# A minibinder interface with PhaE

The target is the archaeal poly(3-hydroxyalkanoate) polymerase subunit PhaE.

Target sequence: MENGREEYMDSVEKLLDSLALIRKIPQFRAFMPIRVIEVTEEALLSYSRISASLASSIAEYYMLLSATSLEASRKAALKMAEIKDGEKARKAWIDVFEQEFNELFRSQRFGNVVNNIITSYADLLKSIAGIVEVYFKELGLPTRSEMDSVYREMVKMKRDIANLADEMKRLKEDIERRKDENIHNAALAK

Starting binder sequence: MSLDIILFINAELMNIFDFLALIKAESDEEEKKELIEDAIEFVEKVIEYVDEIMKEIEEDEDFDELSYRMARMFRKFLEYILQKLKKLRN

Here is the predicted structure of the unmutated complex.
Amino acid sequence: MENGREEYMDSVEKLLDSLALIRKIPQFRAFMPIRVIEVTEEALLSYSRISASLASSIAEYYMLLSATSLEASRKAALKMAEIKDGEKARKAWIDVFEQEFNELFRSQRFGNVVNNIITSYADLLKSIAGIVEVYFKELGLPTRSEMDSVYREMVKMKRDIANLADEMKRLKEDIERRKDENIHNAALAK
Amino acid sequence: MSLDIILFINAELMNIFDFLALIKAESDEEEKKELIEDAIEFVEKVIEYVDEIMKEIEEDEDFDELSYRMARMFRKFLEYILQKLKKLRN
Repeated sequence: MENGREEYMDSVEKLLDSLALIRKIPQFRAFMPIRVIEVTEEALLSYSRISASLASSIAEYYMLLSATSLEASRKAALKMAEIKDGEKARKAWIDVFEQEFNELFRSQRFGNVVNNIITSYADLLKSIAGIVEVYFKELGLPTRSEMDSVYREMVKMKRDIANLADEMKRLKEDIERRKDENIHNAALAK
Repeated sequence: MSLDIILFINAELMNIFDFLALIKAESDEEEKKELIEDAIEFVEKVIEYVDEIMKEIEEDEDFDELSYRMARMFRKFLEYILQKLKKLRN
């Protein structure tokens, strides 16, 4: 059941409606570029949908853990009622708990919920990075991608400089070798 | 305490989910490889810590067998994650 997610998305839609009205005010249009406003509205909606999906997946993860604990407790209680020996009953309880959690971790449902958490969280991280990058570009600040590009060019330049230094060393050695050969050849002519 | 081991497992799973999400979100292949190596190191350290916990439980006069078996099961799950990360590195 997704009641909390639906209420959250309703609130986001109301916020977007408010932002649309603010965008029409002339003072704000002159102060903020329309491009930034449009990207902000798209980013907010996308962020809100991804956040709701992540929250829902985390809730399902905890519900699976709780349901597994309850089912293990129920099965363990039934087995303990059959066993009179306290130590054997304790061992049966432990065996049931281990079995139920092992089945959970190996289940396709657990794998699907975990994958949804990871995917939603990764999408959220990308959404935030995209928002920050748009704002940095509009403010004239270097983005992470621009800094990464500069760093890669610096590494390439350092490699090129090292290669040139090696070429100069080989050329210097060749010049010295040719000088020695000319001296030797001149000596032999005599 | 069996509650303590469950809380520990959940906390470490959340840390692993964080690493996996960072890897999935990263578009730069060189940074992704670095994140994968960091994740491998983290999972290896968690396995070591689980081994220490299992040893401490075994040495306790009041052997908490449930916590021990839960830790052992978690260790198997961590080995599975580690193998997946190592395949992803290649």

All structures and effects described here are computational predictions, not measurements.

## The acidic patch and the binder's first and third helices

The first mutant has histidine in place of Arg69, in the binder's third helix, and its predicted affinity falls sharply. Arginine lies against the target's Ile94 and forms salt bridges with Asp95 and Glu98. Histidine, shorter and mostly uncharged, probably cannot serve this acidic patch, though the mutant has no reliable docked structure to inspect. The starting design remains the reference, and a mutant's substitutions carry forward only when it takes over that role.

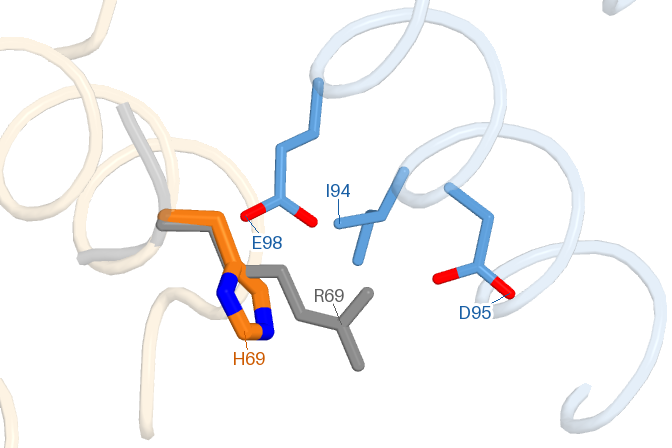
Histidine in place of Arg69, overlaid on the earlier pose near target Ile94, Asp95 and Glu98, with the old side chain gray, the new one orange and target residues blue. Only one of the repeated predictions is pictured each time, with dashes for its possible hydrogen bonds; the text follows the consensus of the predictions, so the two can differ.

With valine in place of Leu20 and glycine in place of Ala21, both in the first helix, the binder is far less likely to bind, by the model. Valine keeps leucine's contact with target Ile118, but glycine only grazes Tyr121 and Ala122, where alanine sat snugly. Binder Asp18 also loses its hydrogen bond to Tyr121. Both substitutions remove nonpolar surface and favor a helix less, so either could be responsible.

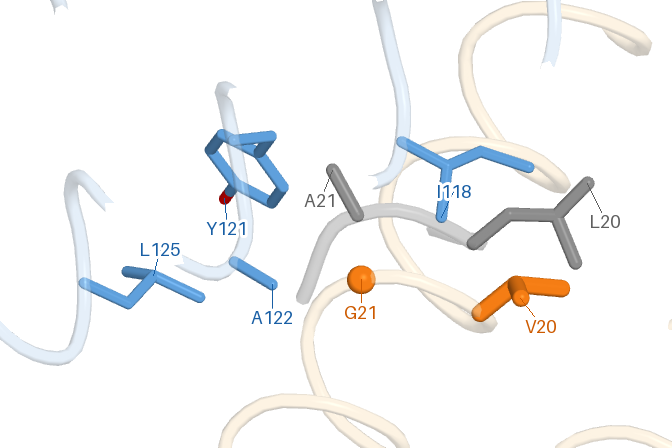
Valine in place of Leu20 and glycine in place of Ala21, beside target Ile118, Tyr121, Ala122 and Leu125.

Serine in place of Phe17, together with arginine in place of Phe77, lowers predicted affinity greatly. Phe17 rests on the target's Tyr61, Val114 and Ile117, while Phe77, in the third helix, brushes Phe105 and Phe110. No dependable pose emerges. A small polar group and a charge are plausibly poor partners for these hydrophobic surfaces, but their effects cannot be separated.

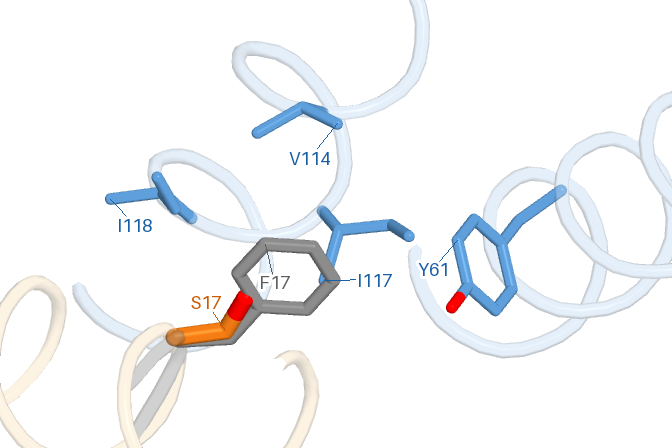
Serine in place of Phe17, overlaid on the earlier pose near target Tyr61, Val114, Ile117 and Ile118.

Predicted affinity falls with isoleucine in place of Lys24. Lysine, in the first helix, lies along the target's Thr119 and Ala122. Isoleucine keeps only Ala122, and the binder shifts. A long, flexible chain may follow this surface better than a branched one.

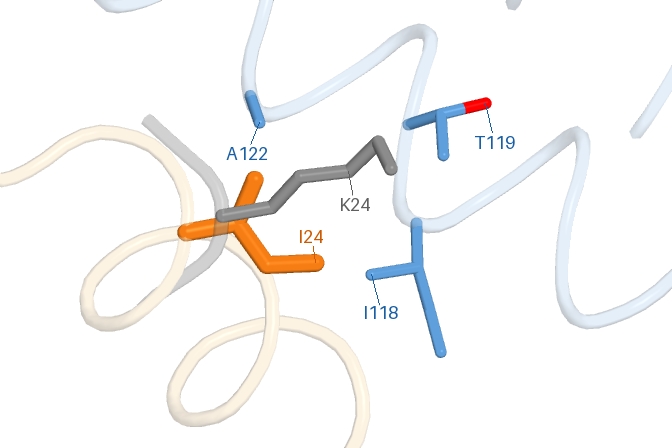
Isoleucine in place of Lys24, with target Ile118, Thr119 and Ala122.

A mutant with glycine in place of Leu13 and alanine in place of Leu66 is much less likely to bind, by the model. Leu13 only skims the target's Tyr61 and Phe105, while Leu66, in the third helix, covers Ile94. The mutant cannot be placed with confidence. Trimming both leucines may weaken the binder's own fold as well as the interface.

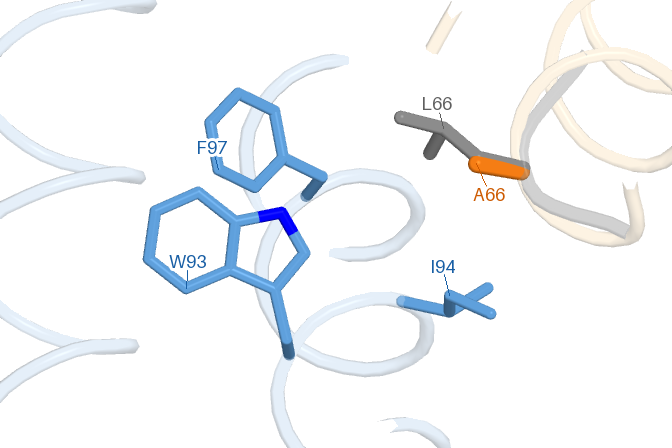
Alanine in place of Leu66, overlaid on the earlier pose near target Trp93, Ile94 and Phe97.

## The target's aromatic residues and nearby polar contacts

With tyrosine in place of Phe77, predicted affinity rises. The ring now settles against the target's Phe105 and Phe110, which phenylalanine hardly reached. Closer aromatic packing is the likely explanation, since no hydrogen bond to the target appears for the new hydroxyl. This mutant becomes the reference.

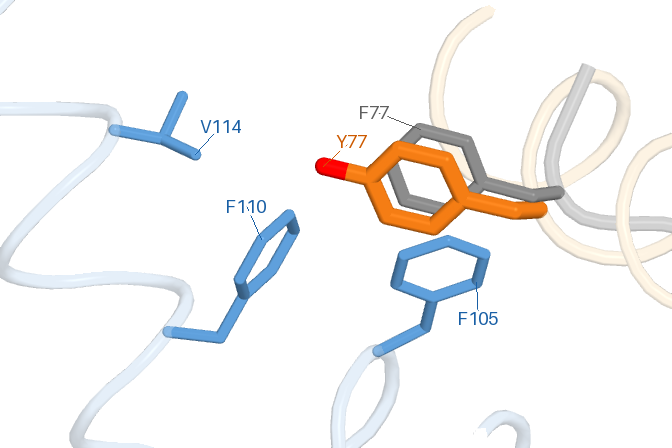
Tyrosine in place of Phe77, with target Phe105, Phe110 and Val114.

Tyrosine in place of Lys24 makes the binder less likely to bind, by the model. The ring meets the target's Ile118 and Thr119 but gives up Ala122. Like isoleucine, it keeps only part of lysine's footprint, which suggests that spanning Thr119 and Ala122 matters more than added hydrophobic bulk.

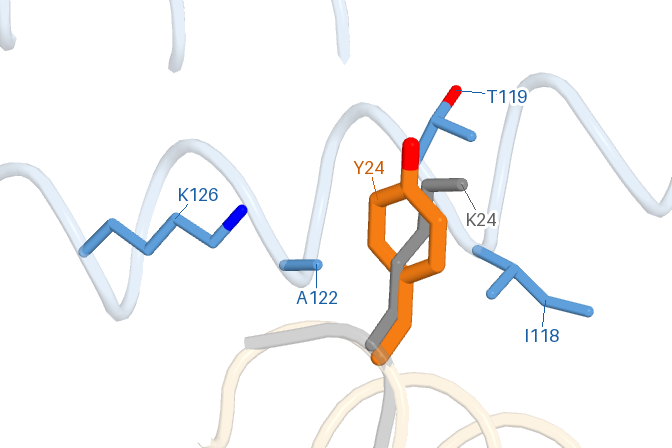
Tyrosine in place of Lys24, with target Ile118, Thr119, Ala122 and Lys126.

Glutamine in place of Asn10, early in the first helix, leaves predicted affinity about level. Asparagine hydrogen-bonds to the target's Tyr61 and Tyr62. Glutamine makes a backbone hydrogen bond with Tyr61 and lies against both tyrosines and Leu65. The wider packing may simply offset the lost bond to Tyr62.

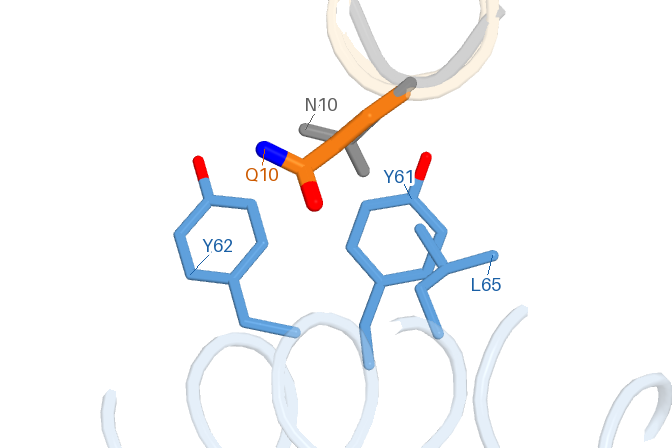
Glutamine in place of Asn10, with target Tyr61, Tyr62 and Leu65 and the old binder overlaid on the new pose.

Predicted affinity hardly moves with lysine in place of Arg69. Lysine keeps the salt bridge to target Asp95 and still touches Ile94 and Glu98, although the bridge to Glu98 goes. Taken with the histidine mutant, this suggests that the position needs a long, positive side chain, not arginine specifically.

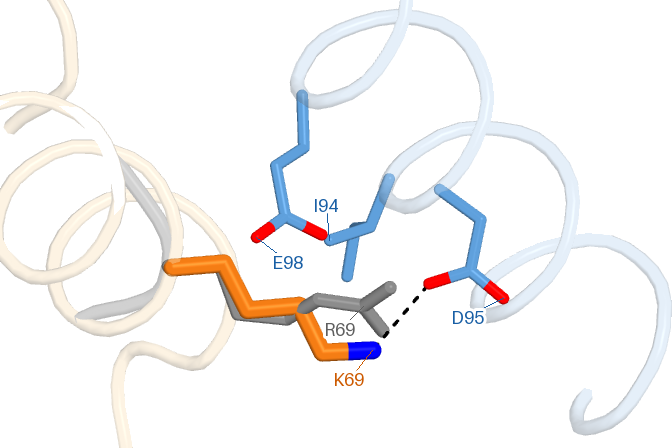
Lysine in place of Arg69, with target Ile94, Asp95 and Glu98 and the old binder overlaid on the new pose.

Combining glutamine in place of Glu26 with aspartate in place of Glu65 lowers predicted affinity. The loop residue 26 loses its salt bridge to the target's Arg144. In the third helix, the shorter Asp65 still touches target Ile94 but no longer pairs with Lys91. The pose shifts, binder Tyr77 leaves Phe105, and a new bridge from binder Glu31 to Arg152 apparently fails to compensate. Neither substitution can be blamed alone.

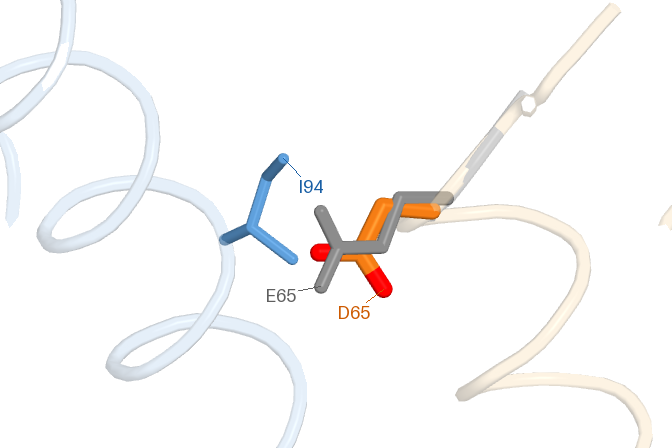
Aspartate in place of Glu65, with target Ile94 and the old binder overlaid on the new pose.

## Around target Phe101 and the edges of the interface

With leucine in place of Met73, in the third helix, the binder is more likely to bind, by the model. Both side chains contact the target's Phe101, Asn102 and Phe105, so the contacts alone do not explain the gain. Leucine is less flexible and may cost less to fix in position. This mutant is the new reference.

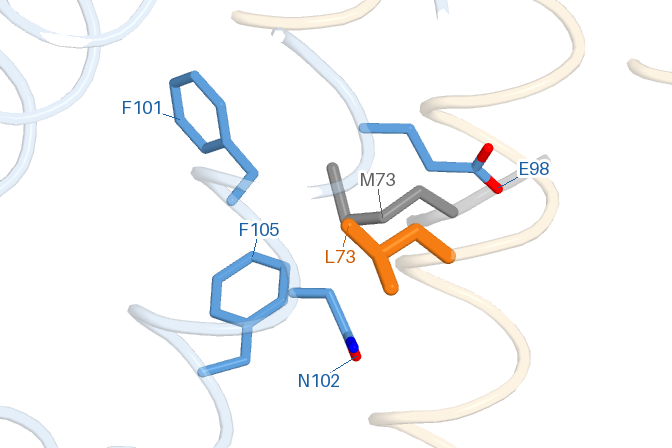
Leucine in place of Met73, with target Glu98, Phe101, Asn102 and Phe105.

On this background, glutamine in place of Asn10 again leaves predicted affinity essentially unchanged. As before, it trades the hydrogen bond to target Tyr62 for broader contact reaching Leu65. Binder Ile6 also meets Phe97 and Phe101, a reminder that extra contacts need not improve a design.

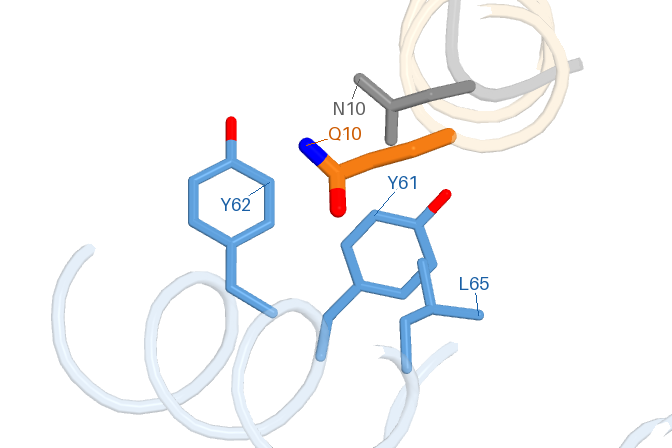
Glutamine in place of Asn10, with target Tyr61, Tyr62 and Leu65.

The binder is about as likely to bind, by the model, with proline in place of Glu29. Neither residue makes lasting contact with the target. The position lies at the start of the second helix, where proline is generally tolerated.

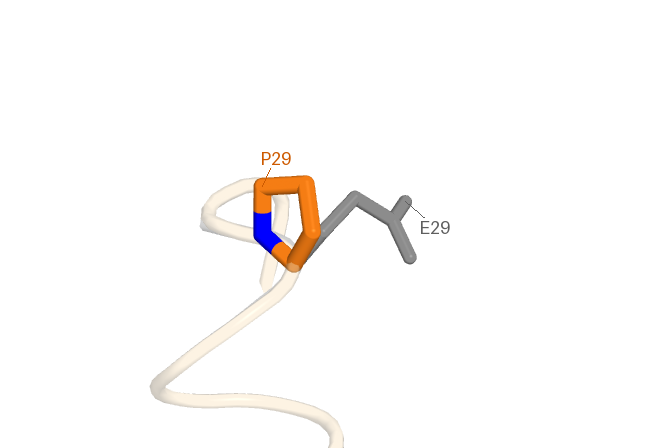
Proline in place of Glu29, with the old binder overlaid on the new pose and no target residue close enough to draw.

Alanine in place of Leu22, in the first helix, has little effect on predicted affinity. Leucine leans on the target's Leu125, which alanine scarcely reaches. That contact seems dispensable, perhaps because binder Ala25 also covers Leu125.

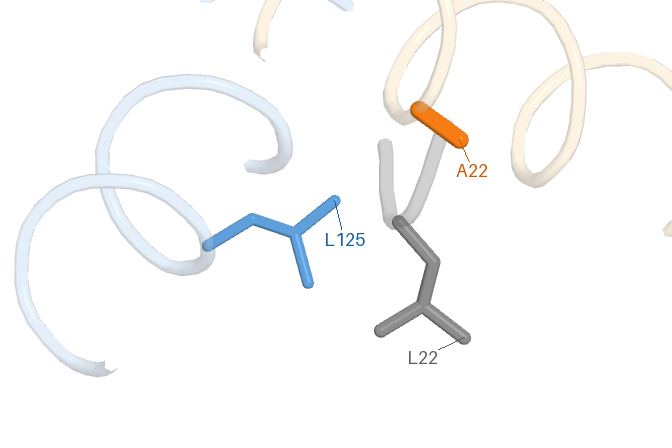
Alanine in place of Leu22, with target Leu125.

## Along the first helix and its loop

With phenylalanine in place of Met14 and valine in place of Ile16, predicted affinity rises. Methionine contacts only the target's Tyr61 in the reference, whereas the ring reaches Ile58, Tyr61, Tyr62 and Ile117. Binder Phe17 gives up Tyr61 and Ile117, and Phe74 gains Phe105. Residue 16 has no steady target contact in either form. Fuller coverage by Phe14 is a plausible cause, but it is not tested alone. Both substitutions enter the reference.

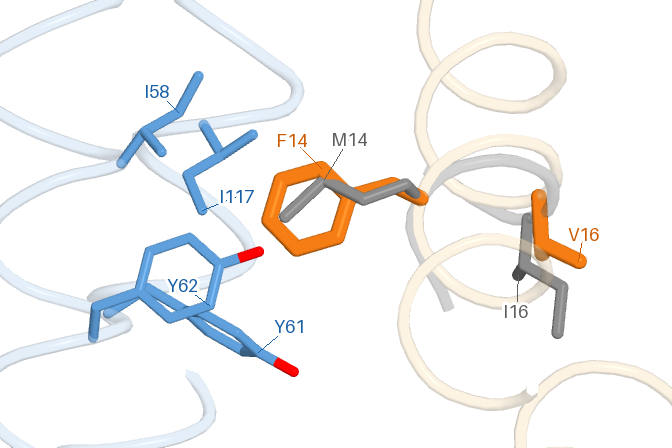
Phenylalanine in place of Met14 and valine in place of Ile16, with target Ile58, Tyr61, Tyr62 and Ile117.

Predicted affinity drops steeply with arginine in place of Ala21. Alanine fits against the target's Tyr121 and Ala122, while arginine contacts Tyr121 and Leu125. The binder shifts, and its Phe17, Leu22 and Lys24 lose packing against Ile118, Leu125 and Thr119, respectively. Alongside the glycine-containing mutant, this suggests room for a methyl group but not for a long, charged chain.

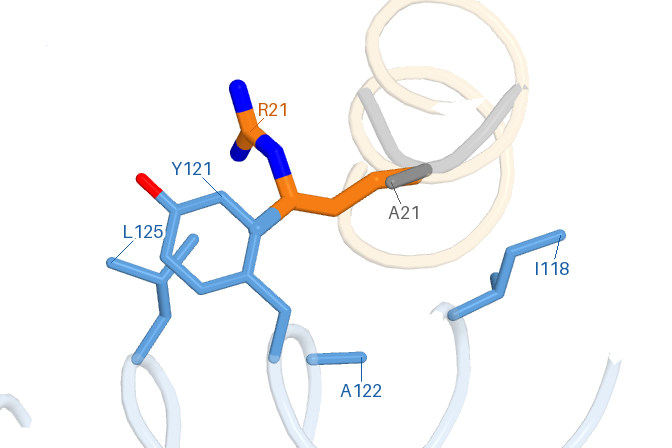
Arginine in place of Ala21, with target Ile118, Tyr121, Ala122 and Leu125 and the old binder overlaid on the new pose.

Aspartate in place of Glu26 leaves predicted affinity much as it is. In the current reference, this loop residue no longer holds a steady bridge to target Arg144, and aspartate makes no lasting contact either. There seems to be little to lose by shortening it.

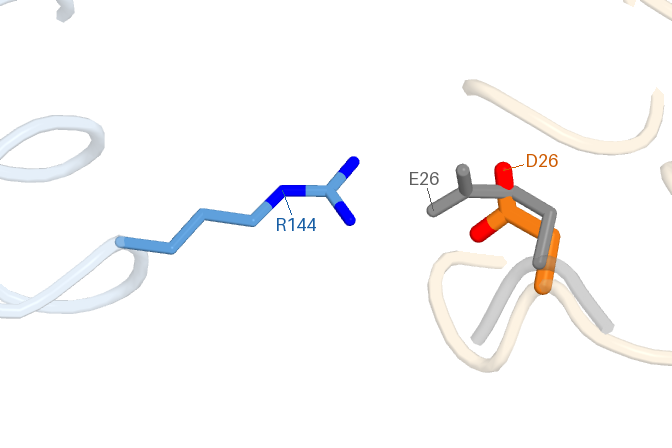
Aspartate in place of Glu26, with target Arg144.

With isoleucine in place of Leu13 and tyrosine in place of Phe19, the binder is no more or less likely to bind, by the model, to any clear degree. Residue 13 still just grazes the target's Tyr61, and residue 19 has no steady contact before or after. Conservative substitutions with so little part in the interface appear to be tolerated.

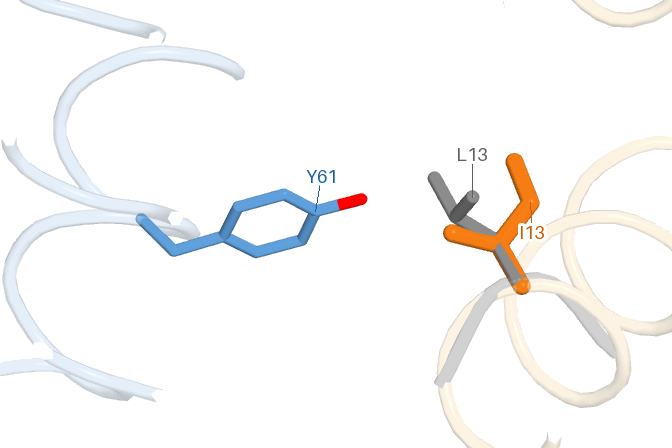
Isoleucine in place of Leu13, with target Tyr61.

## What PhaE wants from a binder

The best design has tyrosine in place of Phe77, leucine in place of Met73, phenylalanine in place of Met14 and valine in place of Ile16. It is far more likely to bind than the starting design, by the model, and its interface is predicted with confidence.

Final binder sequence: MSLDIILFINAELFNVFDFLALIKAESDEEEKKELIEDAIEFVEKVIEYVDEIMKEIEEDEDFDELSYRMARLFRKYLEYILQKLKKLRN

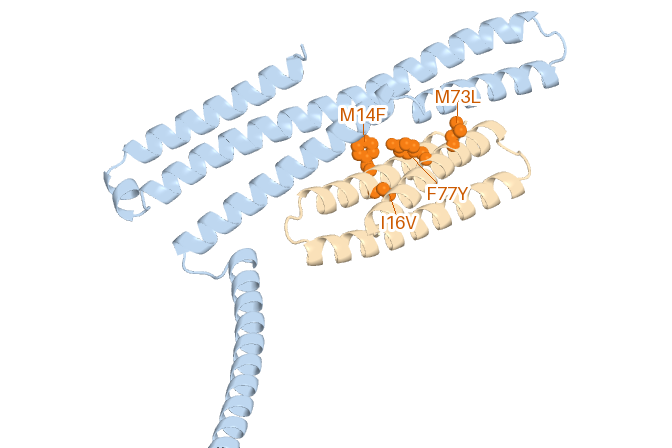
The final complex, with the target pale blue, the binder pale orange and side chains that differ from the start as orange spheres.

The predictions favor two binder helices laid across a largely hydrophobic, helical target surface. In the first helix, they favor aromatic rings at 14 and 17, covering the target's Ile58, Tyr61, Tyr62, Val114, Ile117 and Ile118, though neither position is varied alone. Position 21 suits alanine against target Tyr121 and Ala122, position 24 suits a flexible lysine along Thr119 and Ala122, and position 10 accepts either amide.

In the third helix, the predictions favor leucine at 73 against the target's Phe101 and Phe105, tyrosine at 77 near Phe110, and arginine or lysine at 69 facing Asp95 and Glu98. Paired substitutions give weaker support for keeping Leu66 on target Ile94 and Glu65 within reach of Lys91.

Binder positions 22, 26 and 29 tolerate the single substitutions tried. The predictions argue against a large charged residue at 21, branched or aromatic bulk at 24, histidine at 69, and stripping hydrophobic side chains from the two contact helices in combination.